User: What is the target?

Model: It is a phage protein from Paenibacillaceae. Its site combines helices, strands and loops, with both hydrophobic and charged side chains.

User: Here is the target: MSDFTVIFTDDTELAEHEAVNKGYRNDVFVKIQEDYYNLKVYDIVRLKQDFESEVEAYGYYSVEPNLVLVTEVSTDNVMKIIAQLYEDGYFHHLKPVDKKIFDLV

And the starting minibinder: SLDEAKSEVLKVAFRLLDKASEIPSEAEFRSYIDSLIRDVFDDYANELSDEEMEILKLFAKNVKDSALYEYRRVKAKKEKEEQ

Predicted starting complex, target first:
């Protein structure tokens, strides 16, 4: 059994299709014991667009700690990268979200 | 800072992808991105803690893997258009 659970707030095929097309989703949560961690998942095409837009507007791009890059924002790729990040101790360095915010979904 | 170092890794990857059509092989692309990422690591080595450097290296690996995937996709698309 894995020591983590992956939760998509919207787990429909439509939501996956939109995430793949947009290259982004932010409704990904990882539960480890009593803690929940939010991930912002990008493909590199979308991240490049956002990076260039932010640099043009503000002169810099700040990389949030929960930003995760995948080759395609599909459910399978998100599951694979989370498993790898878990094994590599990534969540050790991340702040969990407030459970109250998660429960108000 | 770690956030600045991560941003520099992204900048490296995006500049190389902008030049993907001018890089003739995946081996050369990998060589370029590895060298430039190493330069970022060297630039921040004295500033970052060991823990922060581990986080940066994990981030950079994920950026490199995604950039290589995108390079392959762009080159495959260009080759089809030329046939």
């Amino acid at each position: 059994m894995s020591d983590f659970t992956v939760i998509f707030t919207d787990d429909t095929e439509l939501a996956e299709h939109e995430a793949v097309n947009k290259g982004y989703r932010n409704d990904v949560f990882v539960k480890i014991q009593e803690d929940y961690y939010n991930l912002k998942v990008y493909d590199i095409v979308r991240l490049k667009q956002d990076f260039e837009s932010e640099v043009e507007a503000y002169g810099y791009y700040s990389v949030e700690p929960n930003l995760v890059l995948v080759t395609e924002v599909s459910t399978d790729n998100v599951m694979k990268i989370i498993a790898q990040l878990y094994e590599d101790g990534y969540f050790h360095h991340l702040k969990p979200v407030d459970k109250k915010i998660f429960d108000l979904v | 800072s770690l956030d600045e170092a991560k941003s520099e890794v992204l900048k490296v990857a995006f500049r190389l992808l902008d030049k993907a059509s001018e890089i003739p092989s995946e081996a050369e692309f990998r060589s370029y991105i590895d060298s430039l990422i190493r330069d970022v690591f060297d630039d921040y080595a004295n500033e970052l803690s060991d823990e922060e450097m581990e986080i940066l290296k994990l981030f950079a690996k994920n950026v490199k893997d995604s950039a290589l995937y995108e390079y392959r996709r762009v080159k495959a698309k260009k080759e089809k258009e030329e046939q």

How do they meet?

Model: The binder's first and third helices lie against the site. All structures and binding changes here come from computation, with no laboratory measurement. Each trial mutates the template, the best design so far.

User: Which way do I55Q and L58I together move binding?

Model: Upward: predicted binding improves, and this becomes the template. In helix 3, Gln55 keeps isoleucine's contact with target His93 and adds Tyr90, while Ile58, like leucine, meets target Asp88. Glutamine may suit these polar aromatic rings, but neither mutation is tested alone.

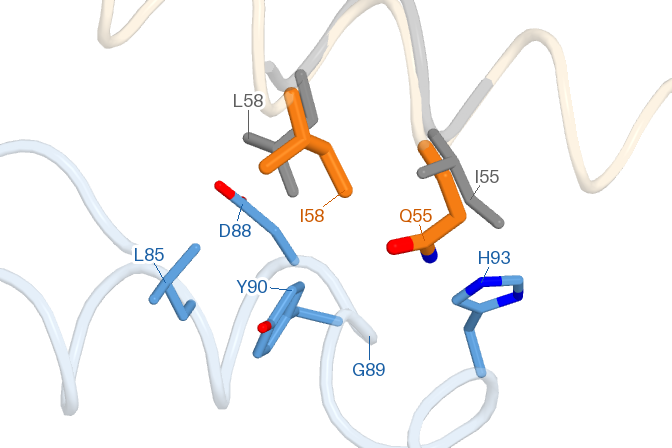
I55Q and L58I near target Asp88, Tyr90 and His93, with old side chains gray, new ones orange and target residues blue. Only one of the repeated predictions is pictured each time, with dashes for its possible hydrogen bonds; the text goes by what most predictions agree on, which may be fewer bonds.

User: Do S7T and Y69M leave binding intact?

Model: No, they impair predicted binding. Thr7 in helix 1 keeps serine's hydrogen bond to the target's Tyr61 backbone and adds Phe51. Met69 in helix 3 touches target Thr71, as tyrosine does. These contacts don't explain the loss.

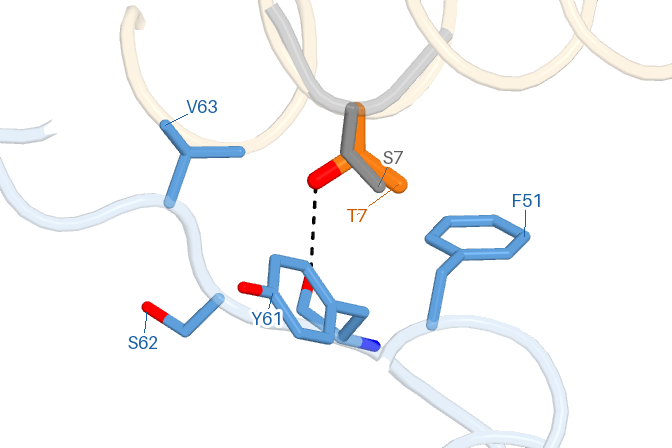
S7T beside target Phe51 and Tyr61.

User: Say what F14D does to the interaction.

Model: It loosens the modelled interaction drastically, leaving no reliable placement. Phe14 in helix 1 nestles among target Ile44, Leu47, Lys48 and Phe51. A short, charged aspartate probably cannot cover that largely greasy patch.

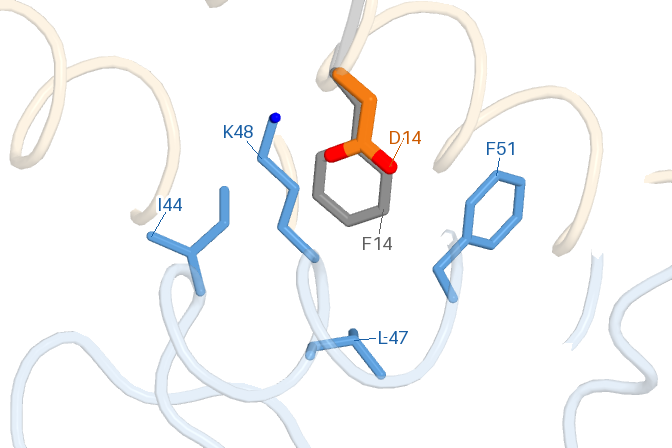
F14D overlaid on the earlier pose, near target Ile44, Leu47, Lys48 and Phe51.

User: Do K6F and F14Y improve binding?

Model: No, predicted binding is much worse. Phe6 in helix 1 keeps lysine's contact with target Val63. Tyr14 loses Leu47 and hydrogen-bonds to the target backbone at Ile44 and Lys48. Its hydroxyl may disturb the fit, though K6F could contribute.

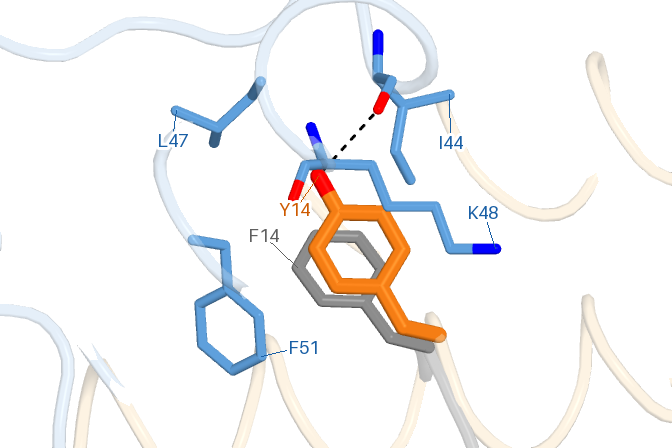
F14Y among target Ile44, Leu47, Lys48 and Phe51.

User: How would you characterise the impact of L2S and L17W on the bound state?

Model: The modelled complex is strongly destabilised. Binder position 2 makes no lasting contact either way. Leu17 in helix 1 touches target Ile44, and tryptophan also reaches Val45 and Lys48. Its bulk may crowd the site, but the mutations aren't separated.

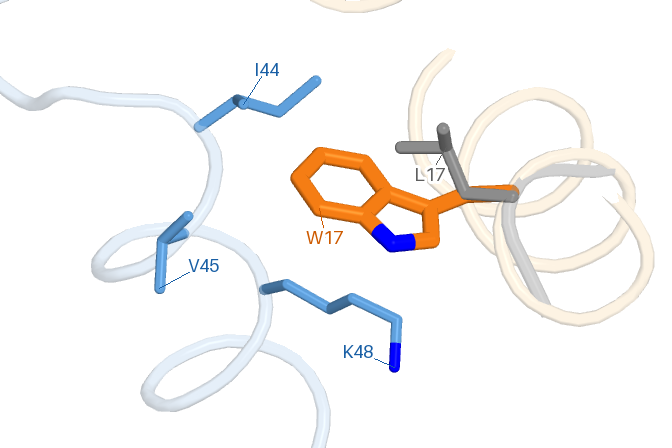
L17W against target Ile44, Val45 and Lys48.

User: In which direction do F14Q and N62Y take binding?

Model: Sharply downward, in the prediction, and the binder sits differently. Gln14 loses phenylalanine's hydrophobic patch. Asn62 in helix 3 only grazes target Leu69, Ile81, Gln84 and Leu85, whereas Tyr62 lands elsewhere, hydrogen-bonding to target Asp10. Losing the ring at 14 plausibly frees the binder to move.

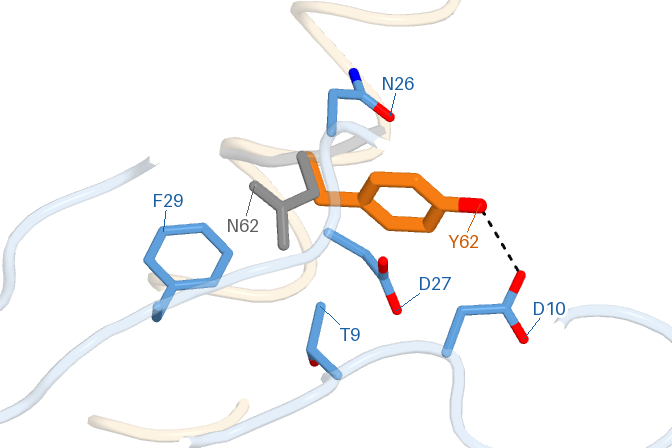
N62Y near target Asp10, Asn26 and Phe29, with the old binder overlaid on the new pose.

User: Does binding survive S7V?

Model: Yes, it is predicted to improve, and this becomes the template. Val7 trades serine's hydrogen bond to the target's Tyr61 backbone for contact with Phe51. Binder Leu10 loses Phe51 and Tyr61, while Asp3 gains target Ser62 and Val63, and Ile58 gains Tyr90. A small, wholly nonpolar group probably suits Phe51's ring.

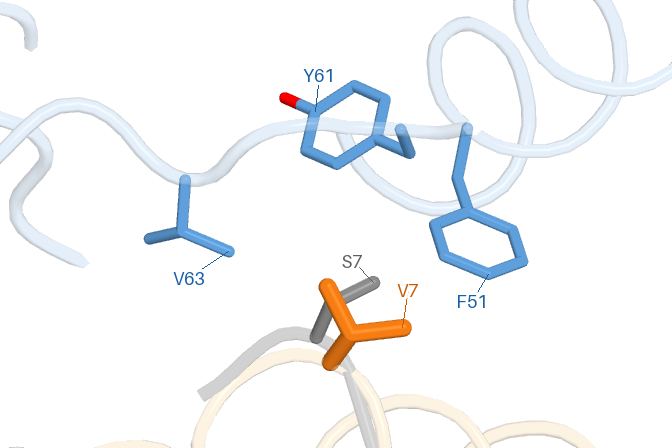
S7V beside target Phe51, Tyr61 and Val63.

User: What do F14R and D18N do to the interaction?

Model: They greatly loosen it in the prediction, and the pose changes. Phe14's hydrophobic contacts vanish, as does the salt bridge from Asp18 in helix 1 to target Lys48. Both replacements meet target Asn26 instead, with Arg14 near the like-charged Lys40. Either loss could be responsible.

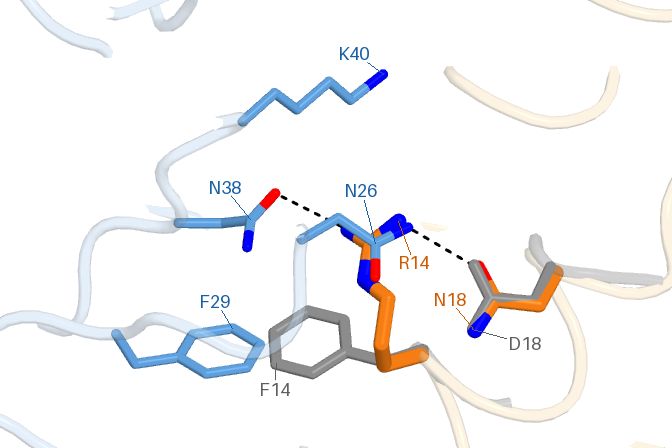
F14R and D18N near target Asn26, Asn38 and Lys40, with the old binder overlaid on the new pose.

User: Do F59M and E70T help?

Model: No, they worsen predicted binding. In helix 3, Phe59 rests against target Val63, which methionine only brushes. Glu70 touches target Ile44 and Val45, and threonine keeps just Ile44. Thinner hydrophobic coverage at either spot may explain it.

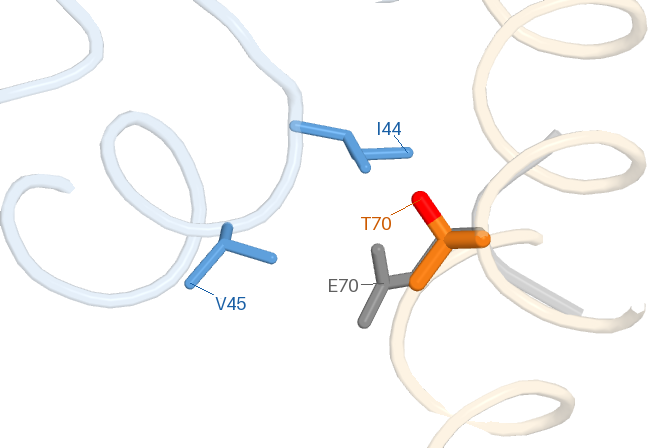
E70T beside target Ile44 and Val45.

User: How does K6L affect the bound state?

Model: The modelled state is essentially unaltered, so the template stays. Leucine contacts target Val63 just as lysine does, suggesting that a carbon chain is enough there.

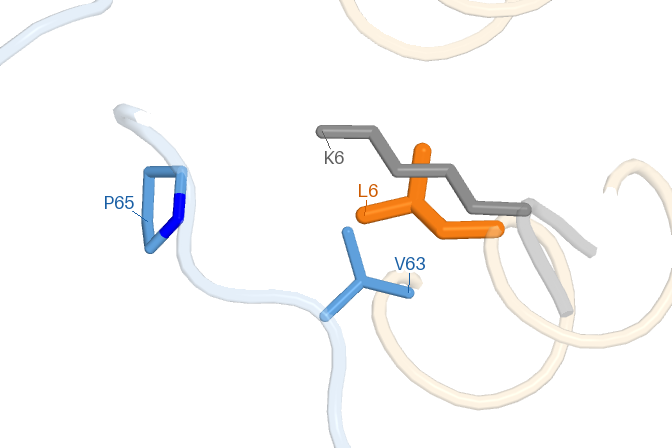
K6L near target Val63 and Pro65.

User: Which way does F14L move binding?

Model: Downward: predicted binding deteriorates. Leu14 keeps target Ile44, Lys48 and Phe51 but misses Leu47, and binder Leu10 replaces Val7 against Phe51. Leucine seems greasy enough to hold the pose but too small to fill the patch.

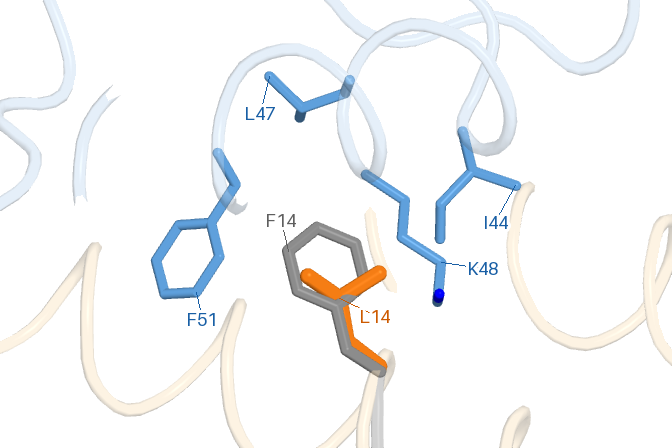
F14L among target Ile44, Leu47, Lys48 and Phe51.

User: Do F14D and E51D leave binding intact?

Model: No, predicted binding suffers severely, with no dependable pose. Phe14's contacts and binder Glu51's hydrogen bond to target His93 can no longer be traced. F14D alone behaves likewise, so this says little about E51D.

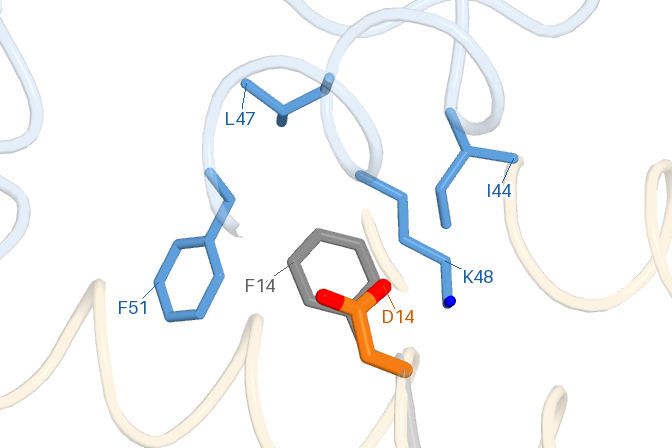
F14D overlaid on the earlier pose, beside target Ile44, Leu47, Lys48 and Phe51.

User: What does E51D do by itself?

Model: Nothing notable; the predicted interaction holds and the template stays. Asp51 in helix 3 loses glutamate's snug contact with target His93 but keeps the hydrogen bond, which may be all this position needs.

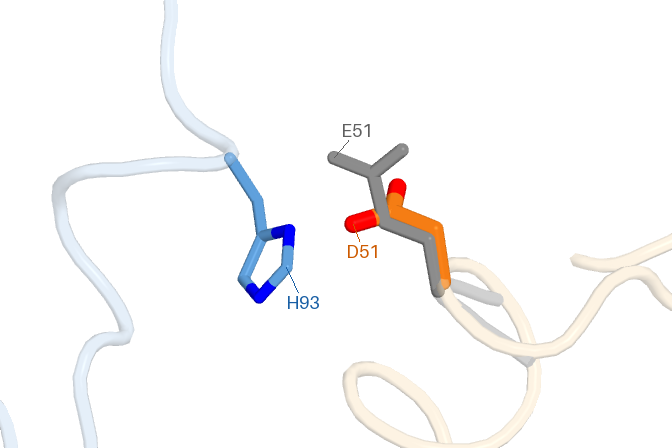
E51D next to target His93.

User: Does F14E improve binding?

Model: No, it is predicted to be far worse, and the binder finds no convincing position. Though longer than aspartate, glutamate presumably still forces a charge against target Ile44, Leu47 and Phe51, where phenylalanine offers a nonpolar face.

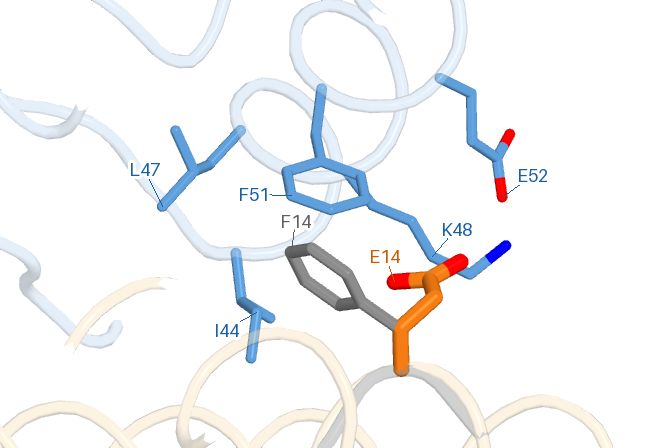
F14E overlaid on the earlier pose, near target Ile44, Leu47, Lys48, Phe51 and Glu52.

User: What is the impact of D18F on the bound state?

Model: It is heavily destabilised in the prediction, with no trustworthy pose. Asp18 pairs with target Lys48, despite the like-charged Glu52 nearby. Phenylalanine removes that pairing and adds bulk, and either could hurt.

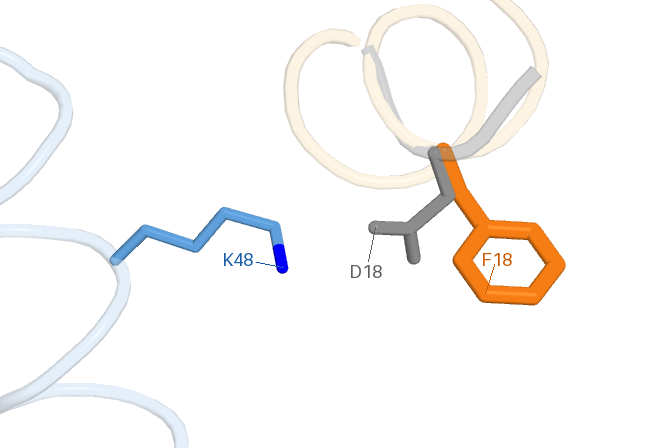
D18F overlaid on the earlier pose, near target Lys48.

User: Does E54D move binding up or down?

Model: Neither, as predicted, so the template stays. Glu54 in helix 3 only skims target Asp88 and His93, and aspartate makes no persistent contact. There is apparently little to lose.

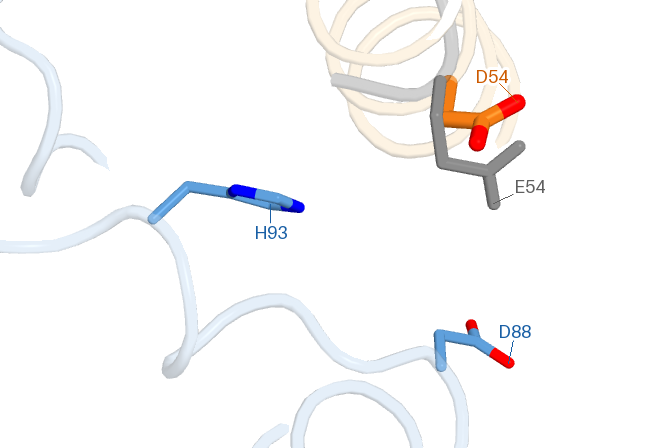
E54D near target Asp88 and His93.

User: Does binding withstand E54M and E70P?

Model: No, predicted binding is impaired. Met54 merely grazes target His93. Pro70 keeps target Ile44 but loses Val45, and binder Ser66 loses Ile44. Proline may distort helix 3, though E54M isn't ruled out.

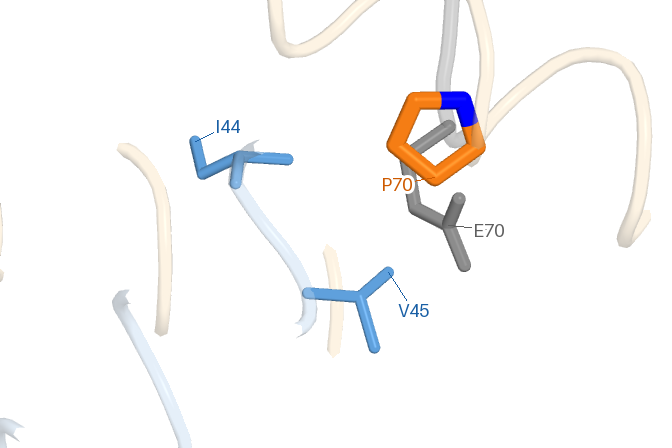
E70P beside target Ile44 and Val45.

User: Say what D18E and A67D do to the interaction.

Model: They loosen the modelled interaction greatly, although Glu18 keeps the salt bridge to target Lys48. Ala67 in helix 3 brushes target Ile44, while aspartate brushes Thr71 instead. Binder Ser66 loses Ile44, Tyr69 loses Thr71, and Glu51 loses its hydrogen bond to His93. The longer acid or the new charge near Ile44 might shift the helices.

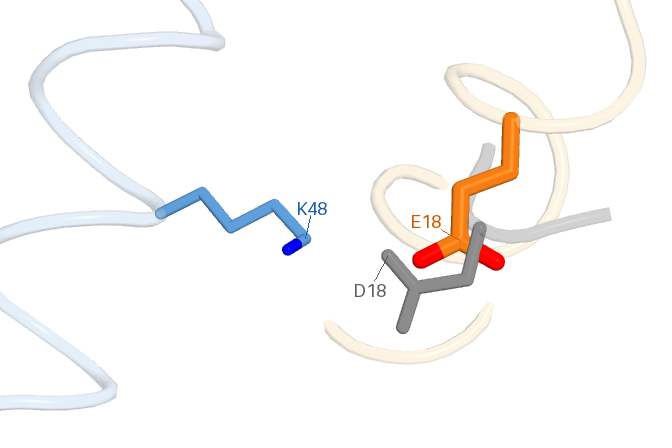
D18E beside target Lys48.

User: Do D3N and Y69V improve binding?

Model: No, the prediction is roughly neutral, and the template stays. Asn3 in helix 1 swaps aspartate's hydrogen bond to target Ser62 for one to the Tyr61 backbone, keeping the bond to Val63. Val69 still touches target Thr71. These similar contacts may explain the tie.

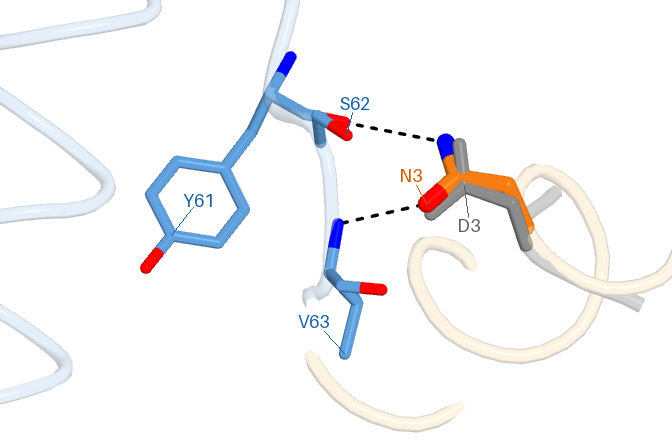
D3N beside target Tyr61, Ser62 and Val63.

User: Which design is best overall?

Model: The template carrying S7V, I55Q and L58I, which has a confidently modelled interface and better predicted binding than the start: SLDEAKVEVLKVAFRLLDKASEIPSEAEFRSYIDSLIRDVFDDYANELSDEEMEQLKIFAKNVKDSALYEYRRVKAKKEKEEQ

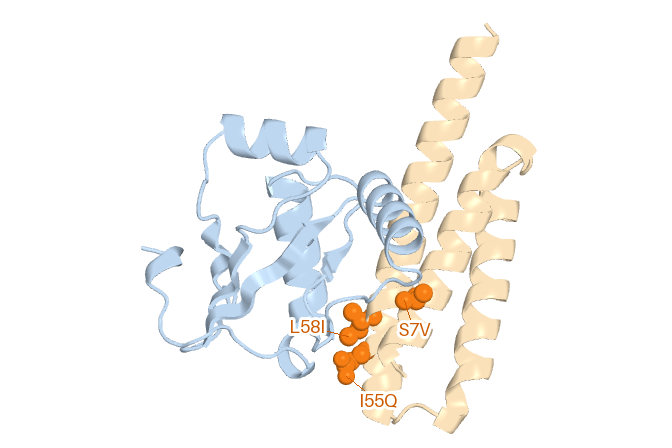
The final complex, target pale blue and binder pale orange, with side chains changed from the start as orange spheres.

User: So what does this target want from a binder?

Model: The predictions favor phenylalanine at binder position 14, covering target Ile44, Leu47, Lys48 and Phe51. Beside it, they favor a small nonpolar valine at 7 against Phe51 and aspartate at 18 paired with Lys48. Gln55 and Ile58 are favored as a pair around target Asp88, Tyr90 and His93. Binder Leu17, Phe59, Ala67 and Glu70 are worth keeping, though the evidence comes from paired mutations.

There is room for lysine or leucine at binder position 6, either acid at 51 and 54, and Asn3 together with Val69. The predictions argue against charged, polar or smaller residues at 14 and phenylalanine at 18, and more tentatively against tryptophan at 17, aspartate at 67 and proline at 70.